The target is the CheW protein from Burkholderiales.

Target sequence: MSKSAEFITFYLGDFFFGIIATDVMELNRDLKITPVPKSPKTIRGIVNLRGEIVPAINMHERFKLDSSCPEDGSISIILQSGNLTIAALVDDVGEIIALHQDTFEPPPKNFPETSKELIVGVHKLPNRLLLIVDAKRIASDLTQPQYLHQPEQALLALQQ

Starting nanobody, numbered sequentially along the chain: QVQLVESGGGLVQAGGSLRLSCTASGYLFFLYQMAWYRQAPGKERELVAAINKYGKTNYADSVKGRFTISRDNTKNTVSLQMDSLKPEDTAVYYCNARARVVLSNEEKNFWGQGTQVTVSS

Backbone model:
Amino acid sequence: MSKSAEFITFYLGDFFFGIIATDVMELNRDLKITPVPKSPKTIRGIVNLRGEIVPAINMHERFKLDSSCPEDGSISIILQSGNLTIAALVDDVGEIIALHQDTFEPPPKNFPETSKELIVGVHKLPNRLLLIVDAKRIASDLTQPQYLHQPEQALLALQQ
Amino acid sequence: QVQLVESGGGLVQAGGSLRLSCTASGYLFFLYQMAWYRQAPGKERELVAAINKYGKTNYADSVKGRFTISRDNTKNTVSLQMDSLKPEDTAVYYCNARARVVLSNEEKNFWGQGTQVTVSS
């Protein structure tokens, strides 16, 4: 008997994503984002989450999608990968979905080829595909020499 | 795995006001529809007010215009401001958190222990 797992679902443009609920620390709306000069396009800025400095990731840019975040605000999914906490900015969140690990599909043809490595798996739902991602892969490119990949460096940027 | 703790109940004169508060433990508070229910002695538990994750509200007809539900997703709290209280509002008030799990027989449904509201004539 296969085990099911619960996924938090979210939207980026025309794509529907899931991330395992145990990777999600919390969900927030309308966090105050402080821009950081000269940051990569994937870094919208930083947020102060109860004393912790957390990079805010533009998920449209992270997946190299042609779409962009809605102008009237975005939802933040707070993710943990090892010691790194990130705020993943998404268009909206969906329902919690319970999935069995036995279902696989290839990624959709219109999903950017260079971002397919970020997809852990694909599940077929009655009316669409659900693209499974995890915090580790989303966070992996945040080890660039920018100061925002570590809390101490982000704090120094705020103190200028 | 969500725990809900109500506060703010008490005794008040008819026409008075009370503010109930419910604090949730749990990291996914935002996903839940939050609600207040009440149960008077000898009666069934009934919905008073609900508020979804985006702040959209729904009220029982008997409390519209007198009660206001609100939520603070950063403090994990939901509140019920009760104005123009009537003796028929006397009940135990319960905080409730619900979320549907798609493709599952399970439903996330949590209740607080309740707080007494008594409105004297």
């Amino acid at each position: 008997m296969s085990k099911s797992a619960e996924f938090i679902t979210f939207y980026l443009g025309d794509f529907f994503f899931g991330i395992i609920a145990t990777d999600v620390m919390e969900l927030n709306r309308d966090l105050k984002i402080t821009p950081v000069p000269k940051s990569p396009k994937t870094i919208r800025g930083i947020v102060n989450l109860r004393g912790e400095i957390v990079p805010a990731i533009n998920m449209h840019e992270r997946f190299k999608l042609d779409s962009s975040c809605p102008e009237d605000g975005s939802i933040s999914i707070i993710l943990q990968s090892g010691n790194l906490t990130i705020a993943a900015l998404v268009d909206d969140v969906g329902e919690i979905i319970a999935l069995h690990q036995d279902t696989f599909e290839p990624p959709p043809k219109n999903f950017p080829e260079t971002s397919k490595e970020l997809i852990v798996g694909v599940h077929k739902l009655p009316n669409r595909l659900l693209l499974i991602v995890d915090a580790k892969r989303i966070a992996s490119d945040l080890t660039q020499p920018q100061y925002l990949h570590q809390p101490e460096q982000a704090l120094l940027a705020l103190q200028q | 795995q969500v725990q809900l703790v109500e506060s703010g109940g008490g005794l008040v004169q008819a026409g008075g006001s009370l503010r109930l508060s419910c604090t949730a433990s749990g990291y996914l508070f935002f996903l839940y529809q939050m609600a207040w229910y009440r149960q008077a002695p000898g009666k069934e538990r009934e919905l008073v007010a609900a508020i979804n994750k985006y702040g959209k509200t729904n009220y029982a007809d008997s409390v519209k215009g007198r009660f206001t539900i609100s939520r603070d997703n950063t403090k994990n709290t939901v509140s019920l401001q009760m104005d123009s209280l009537k003796p028929e509002d006397t009940a135990v008030y319960y905080c409730n958190a619900r979320a549907r799990v798609v493709l599952s027989n399970e439903e996330k449904n949590f209740w607080g222990q309740g707080t007494q509201v008594t409105v004297s004539s």

Nothing was measured in the lab: every structure and every effect described here is a computed prediction.

The first design was Y27N+L31F, both in CDR1. Tyr27 had rested against the target's Met25, and Leu31 against its Ile8, Leu27, Val93 and Ile96. With these changes, engagement was predicted to be enhanced, and this became the working design. Asn27 kept Met25 and added hydrogen bonds to the backbone of Ala21 and Val24, while Phe31 covered the same hydrophobic patch with a larger side chain. The binder's Lys53 also gained a bond to the Gly94 backbone. Either change could have supplied the benefit.

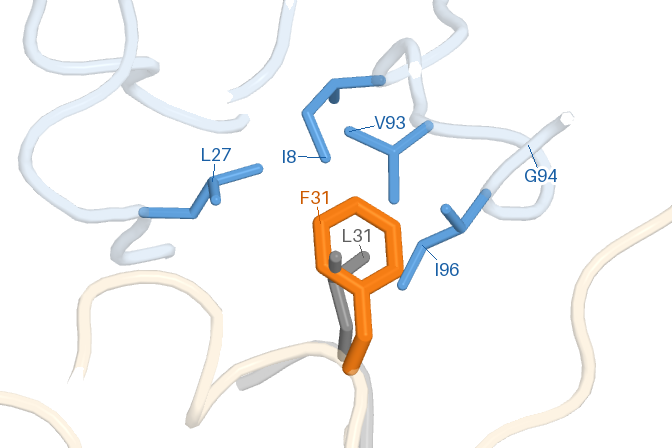
L31F beside the target's Ile8, Leu27, Val93 and Ile96, with the old side chain gray, the new one orange and target residues blue. The close-ups each come from a single predicted structure, whose polar contacts are dashed; only those that persist from model to model count as bonds in the text.

Next came F30M+Y54H. Phe30 had lain against the target's Leu27, Ile75 and Val93, and Tyr54 in CDR2 had hydrogen-bonded to its Asp92. For predicted binding, the pair was detrimental. Met30 reached Asn28 and Arg29 but left Val93, His54 only grazed Asp92, and the binder's Asn27 lost its bond to Ala21. Giving up both a hydrophobic contact and those hydrogen bonds probably outweighed the gains.

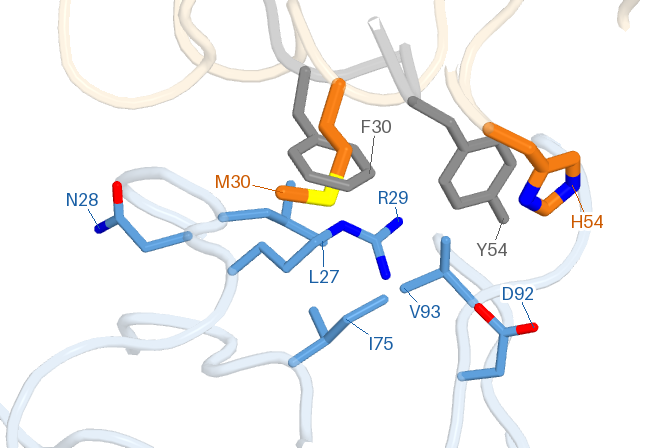
F30M+Y54H with the target's Leu27, Arg29, Ile75, Asp92 and Val93.

K53P+L103S replaced the lysine bonded to the target's Gly94 backbone and a CDR3 leucine touching its Ile97. Carrying these, the binder was predicted to bind far less well than the working design. No reliable complex emerged, so there were no contacts to interpret. Proline cannot donate the lysine's hydrogen bond, and serine offers Ile97 little nonpolar surface, so either might have been responsible.

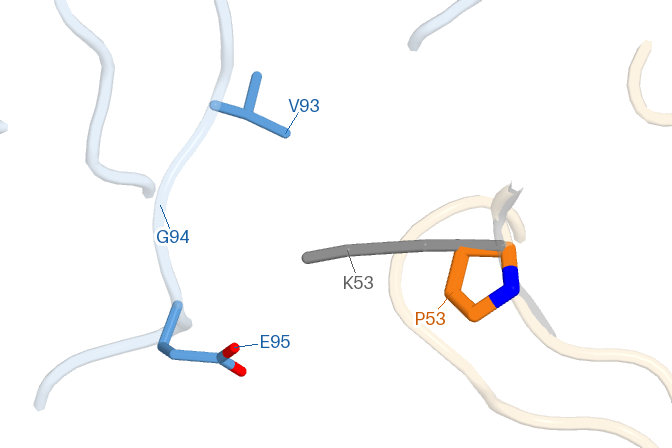
K53P laid onto the earlier pose, near the target's Val93, Gly94 and Glu95.

L28D+F30L altered two CDR1 residues: Leu28, which touched the target's Ile8, and Phe30, which touched its Leu27, Ile75 and Val93. Engagement was expected to be severely impaired, and the binder could not be placed with confidence. A carboxylate beside Ile8 would be costly to bury, and leucine would cover less surface than the ring, though both explanations are only inferences.

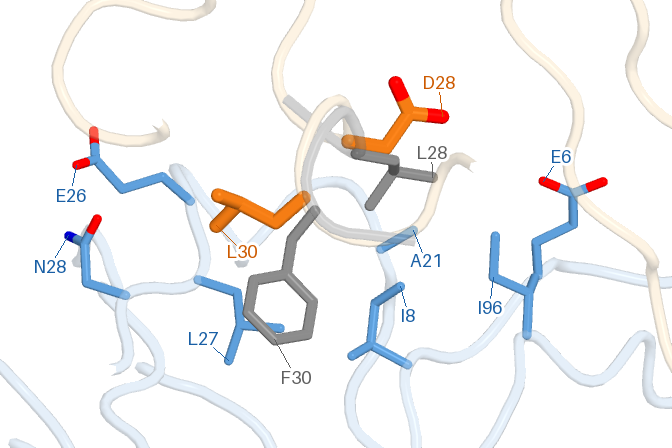
L28D+F30L with target residues including Glu6, Ile8, Leu27 and Ile96.

In A99S+L103I, both changes fell in CDR3, where Ala99 had just brushed the target's Ile96 and Leu103 had met its Ile97. The combination was predicted to be highly detrimental, with no dependable binding mode. The old contacts did not explain so large an effect from such mild substitutions. The shape of the loop may have been disturbed.

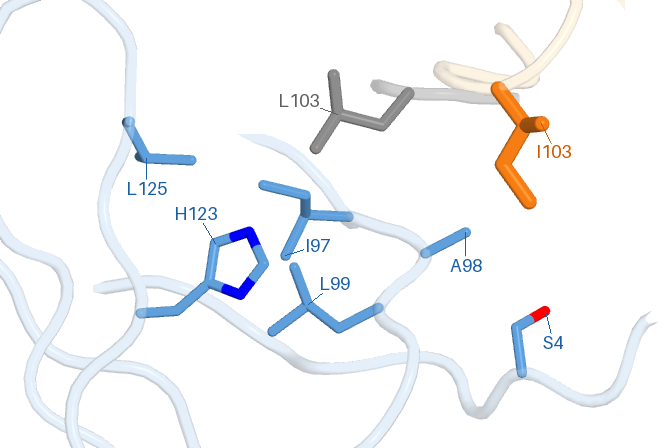
L103I laid onto the earlier pose, near the target's Ile97, Ala98 and Leu99.

Q33T+L103Q paired a change at Gln33, which had no lasting target contact, with another replacement of the leucine beside the target's Ile97. This binder was improved in predicted binding and became the working design. Gln103 still lay along Ile97 and added a hydrogen bond to the Ala98 backbone, while Thr33 stayed out of contact. Glutamine plausibly suited the site by offering both a nonpolar stem and a polar tip, although an indirect contribution from Thr33 remained possible.

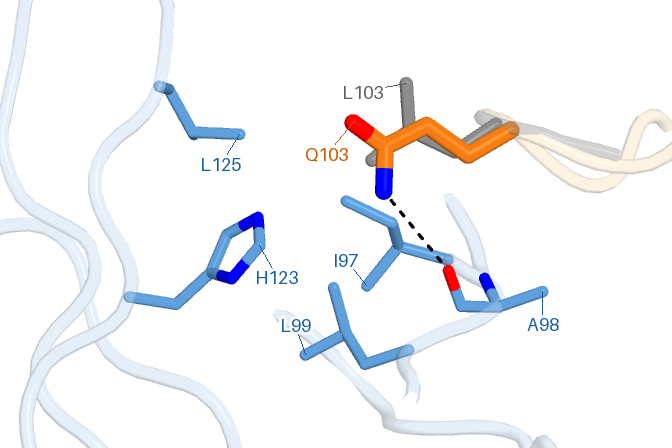
L103Q with the target's Ile97, Ala98, Leu99, His123 and Leu125.

The next design was K53R+Q103I. Lys53 had been touching the target's Val93 and bonding to its Gly94 backbone, while Gln103 held Ile97 and Ala98. With this pair, modelled engagement was impaired. Ile103 kept Ile97 but could not make the Ala98 bond. Arg53 kept Gly94 but left Val93, and the neighboring Tyr54 lost its packing against Asp92 and its bond to the Val93 backbone. Either loop could have accounted for the decline.

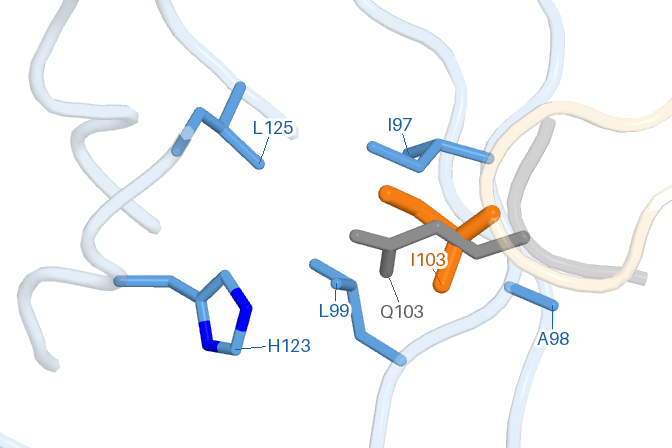
Q103I with the target's Ile97, Ala98 and Leu99.

K53R+S104W changed the same lysine at the target's Val93 and Gly94, along with Ser104, which only skimmed its Ala98. For predicted binding, this was strongly detrimental. Arg53 formed a salt bridge with Glu95, and Trp104 reached the target's Ser4, Ala98 and His100. However, the binder's Tyr54 lost the same two contacts as before, and its Val101 lost Ile97. The bulkier side chains may have made their new contacts by displacing more useful ones.

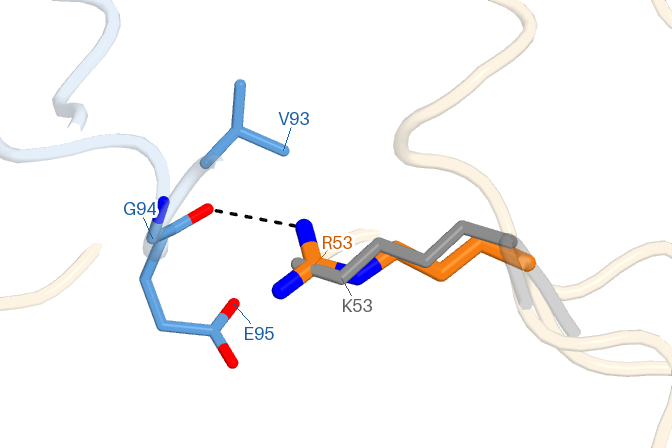
K53R with the target's Val93, Gly94 and Glu95.

K53R+Y54D changed the lysine at Val93 and Gly94 together with its neighbor. Tyr54 had been lying against the target's Arg29 and Asp92 and hydrogen-bonding to Asp92 and the Val93 backbone. The binder carrying both was predicted to bind better, making it the new working design. Asp54 formed a salt bridge with Arg29, Arg53 bonded to the backbone of both Val93 and Gly94, and the binder's Phe31 picked up Glu95. Arg53 sat close to the like-charged Arg29, a repulsion the aspartate may have offset. Since arginine had fared poorly in both designs that kept Tyr54, its value probably depended on its neighbor.

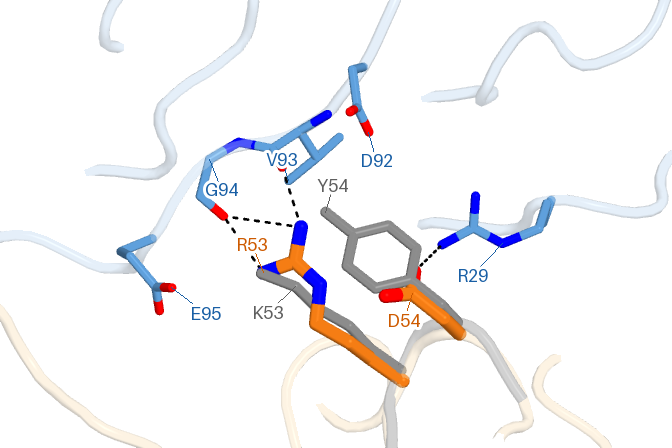
K53R+Y54D with the target's Arg29, Asp92, Val93 and Gly94.

R53K+R100T restored lysine in place of the arginine bonded to the target's Val93 and Gly94, and shortened Arg100, which made only glancing contact with its Glu95 and Ile96. Engagement was predicted to fall sharply. Lys53 lost both bonds and made one through its own backbone to Arg29, Phe31 lost Glu95, and Thr100 remained marginal. Arginine's multiple hydrogen-bond donors may have mattered beside Asp54, but Arg100 could also have been supporting CDR3.

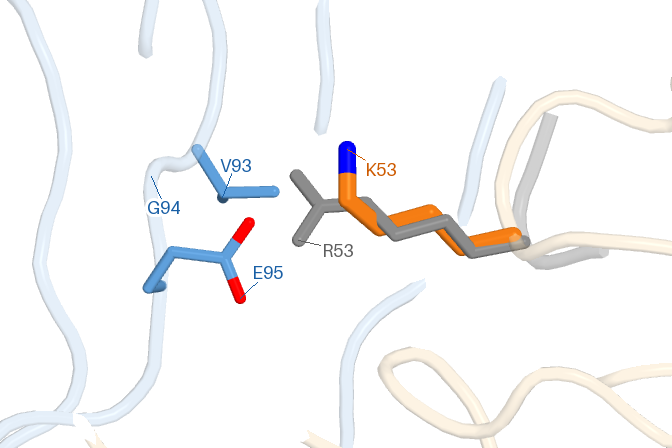
R53K with the target's Val93, Gly94 and Glu95.

In L28K+D54E, the outgoing leucine had touched the target's Ile8 and the aspartate had paired with its Arg29. These changes were very detrimental in the prediction, and the binder shifted position. Lys28 bonded to the backbone of Ala21 and Val24, while Asn27 lost those partners and bonded to Met25 instead. Glu54 made no stable contact despite keeping the negative charge, and new bonds elsewhere did not compensate. As with L28D, a charge at position 28 seemed a poor match for Ile8, though neither was tested alone.

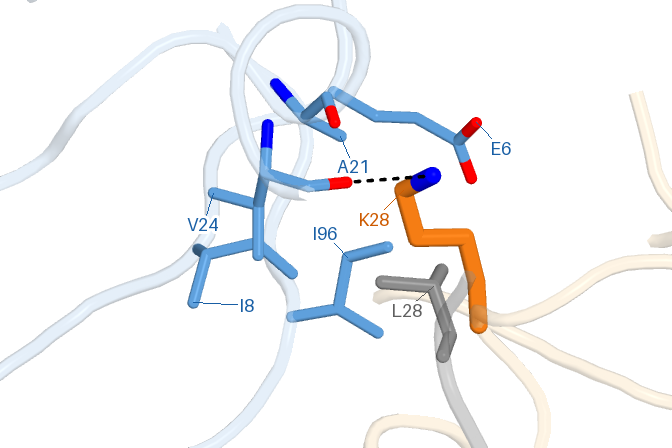
L28K with the target's Ile8, Ala21 and Val24.

F31L+R53S removed the ring covering the target's Ile8, Leu27, Val93, Glu95 and Ile96, and the arginine bonded to its Val93 and Gly94. Relative to the working design, predicted binding was greatly impaired, and no trustworthy pose was found. Leucine had been workable at position 31 in the starting design, so the serine's short reach, or the weakening of two neighboring anchors at once, was the likelier cause.

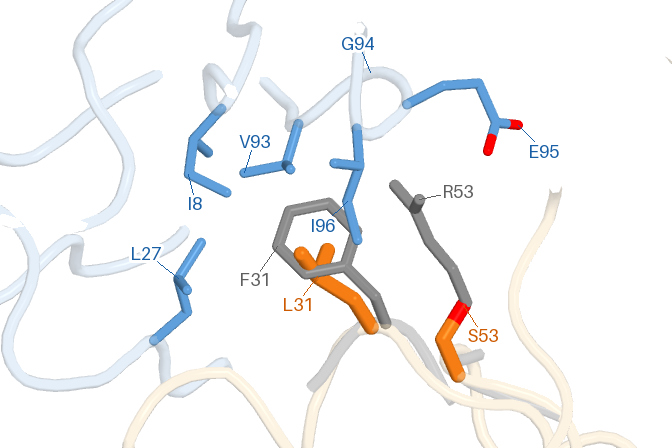
F31L+R53S laid onto the earlier pose, near the target's Ile8, Leu27, Val93, Gly94 and Ile96.

F30Y+V101Q came next. Phe30 had contacted the target's Leu27, Arg29, Ile75 and Val93, and Val101 its Ile96, Ile97 and Ala98. With these changes, engagement was expected to be much weaker. Tyr30 hydrogen-bonded to Arg29 but lost Ile75, and Gln101 turned to the target's Glu6. The binder's Val102 also lost its backbone-to-backbone bonds with Ile96 and Ala98. Those bonds had paired CDR3 with a target strand, and new side-chain bonds were probably a poor substitute.

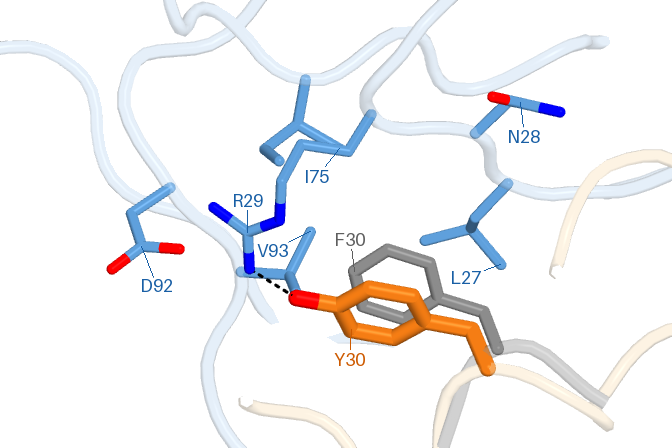
F30Y with the target's Leu27, Arg29, Ile75 and Val93.

F30Y+F31L changed both CDR1 rings, which together spanned the target's surface from Ile75 and Arg29 across Leu27 and Val93 to Ile8 and Ile96. The pair was markedly detrimental to predicted binding. Tyr30 again traded Ile75 for a bond to Arg29, and Leu31 missed Glu95. The Asp54 salt bridge disappeared, as did Asn27's bond to Ala21 and Lys108's contact with Ile96. The added hydroxyl may have drawn the ring away from Ile75 and competed for Arg29.

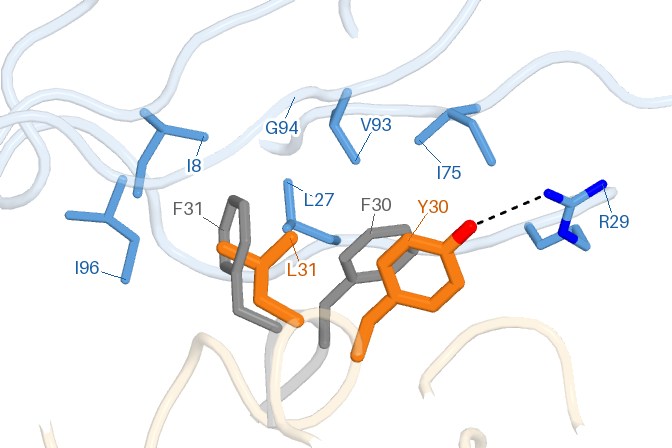
F30Y+F31L with the target's Ile8, Leu27, Arg29, Ile75, Val93 and Ile96.

F30Q+R100Y replaced the ring at the target's Leu27, Arg29, Ile75 and Val93, plus the arginine that lightly touched its Glu95 and Ile96. This binder was heavily impaired in predicted binding, with no convincing placement. A polar amide would suit that largely hydrophobic site poorly, although both designs that replaced Arg100 also suffered large losses, leaving the cause uncertain.

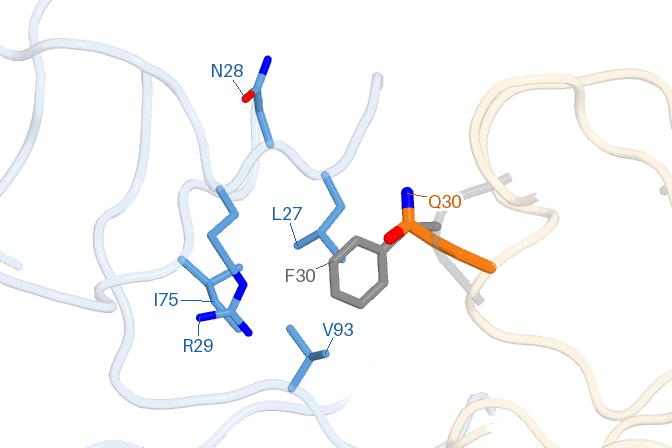
F30Q with the target's Leu27, Arg29, Ile75 and Val93.

F31M+V101I exchanged the ring on the target's Ile8, Leu27, Val93, Glu95 and Ile96, and the valine along its Ile96 to Ala98. Modelled engagement dropped steeply. Met31 retained only Ile8 and Ile96, and Ile101 only Ala98. The binder's Phe30 gained contacts with Val24 through Glu26, while Asn27 lost both hydrogen bonds and Leu28 lost Ile8. Both replacements were hydrophobic, which suggested that shape mattered too.

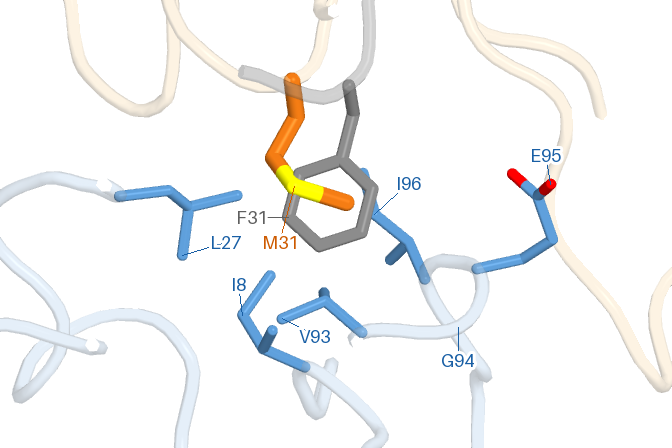
F31M with the target's Ile8, Leu27, Val93, Glu95 and Ile96.

N27S+K108D changed the asparagine bonded to the target's Ala21 and Val24 and the CDR3 lysine that paired with its Glu6 and touched Ile96. For binding, this was predicted to be severely detrimental. Ser27 kept Val24 and Met25 but lost Ala21, and Asp108 placed a negative charge next to Glu6. The binder's Phe30 and Phe31 also lost Ile75 and Glu95, respectively. Turning a salt bridge into a repulsion was a likely contributor, alongside the missing hydrogen bond.

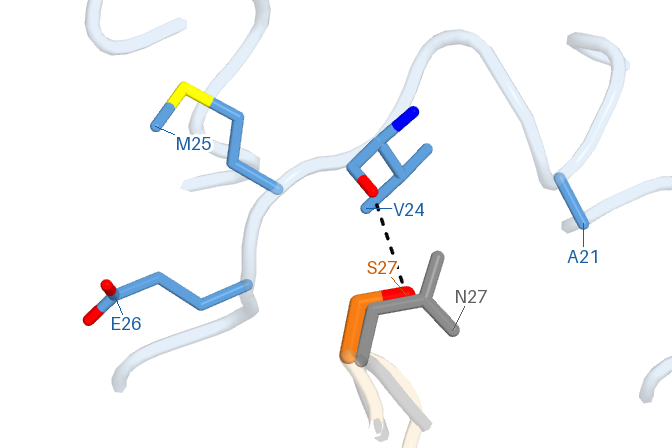
N27S with the target's Ala21, Val24, Met25 and Glu26.

The best design overall carried Y27N+L31F+Q33T+K53R+Y54D+L103Q. It had a confidently modelled interface and was predicted to bind far better than the starting nanobody.

Its sequence: QVQLVESGGGLVQAGGSLRLSCTASGNLFFFYTMAWYRQAPGKERELVAAINRDGKTNYADSVKGRFTISRDNTKNTVSLQMDSLKPEDTAVYYCNARARVVQSNEEKNFWGQGTQVTVSS

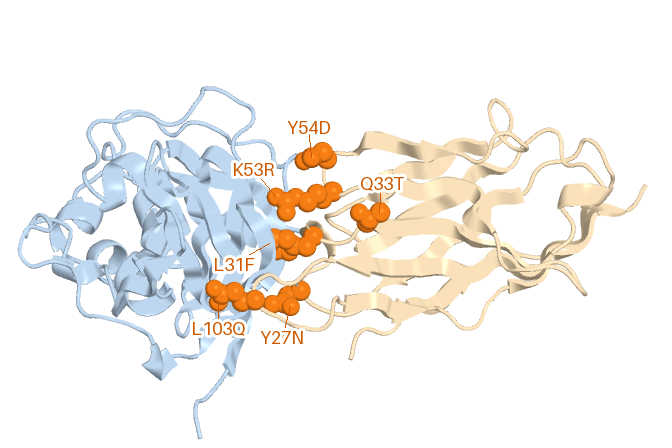
The whole final complex, with the target pale blue, the binder pale orange and side chains differing from the start as orange spheres.

On this target, the predictions favored hydrophobic CDR1 residues over the patch formed by Ile8, Leu27, Ile75, Val93 and Ile96: leucine at binder position 28 and phenylalanine at 30 and 31. In CDR3, they favored Val101 lying along the target's Ile96 to Ala98, with Val102 pairing backbone to backbone with that strand.

Around this core, the preferred side chains hydrogen-bonded to the target's backbone: Asn27 to Ala21 and Val24, Arg53 to Val93 and Gly94, and Gln103 to Ala98. The preferred charges were a short acid at binder position 54, facing Arg29, and lysine at 108, facing Glu6.

Since changes always came in pairs, individual preferences remain inferences. With that caveat, the predictions argued against charge at binder position 28, replacing either CDR1 phenylalanine, a negative charge near the target's Glu6, and Arg53 without Asp54 beside it. They also advised caution at Ala99, Arg100, Val101 and Ser104 in CDR3, where every design with a substitution fared much worse, even when the original residue had hardly met the target.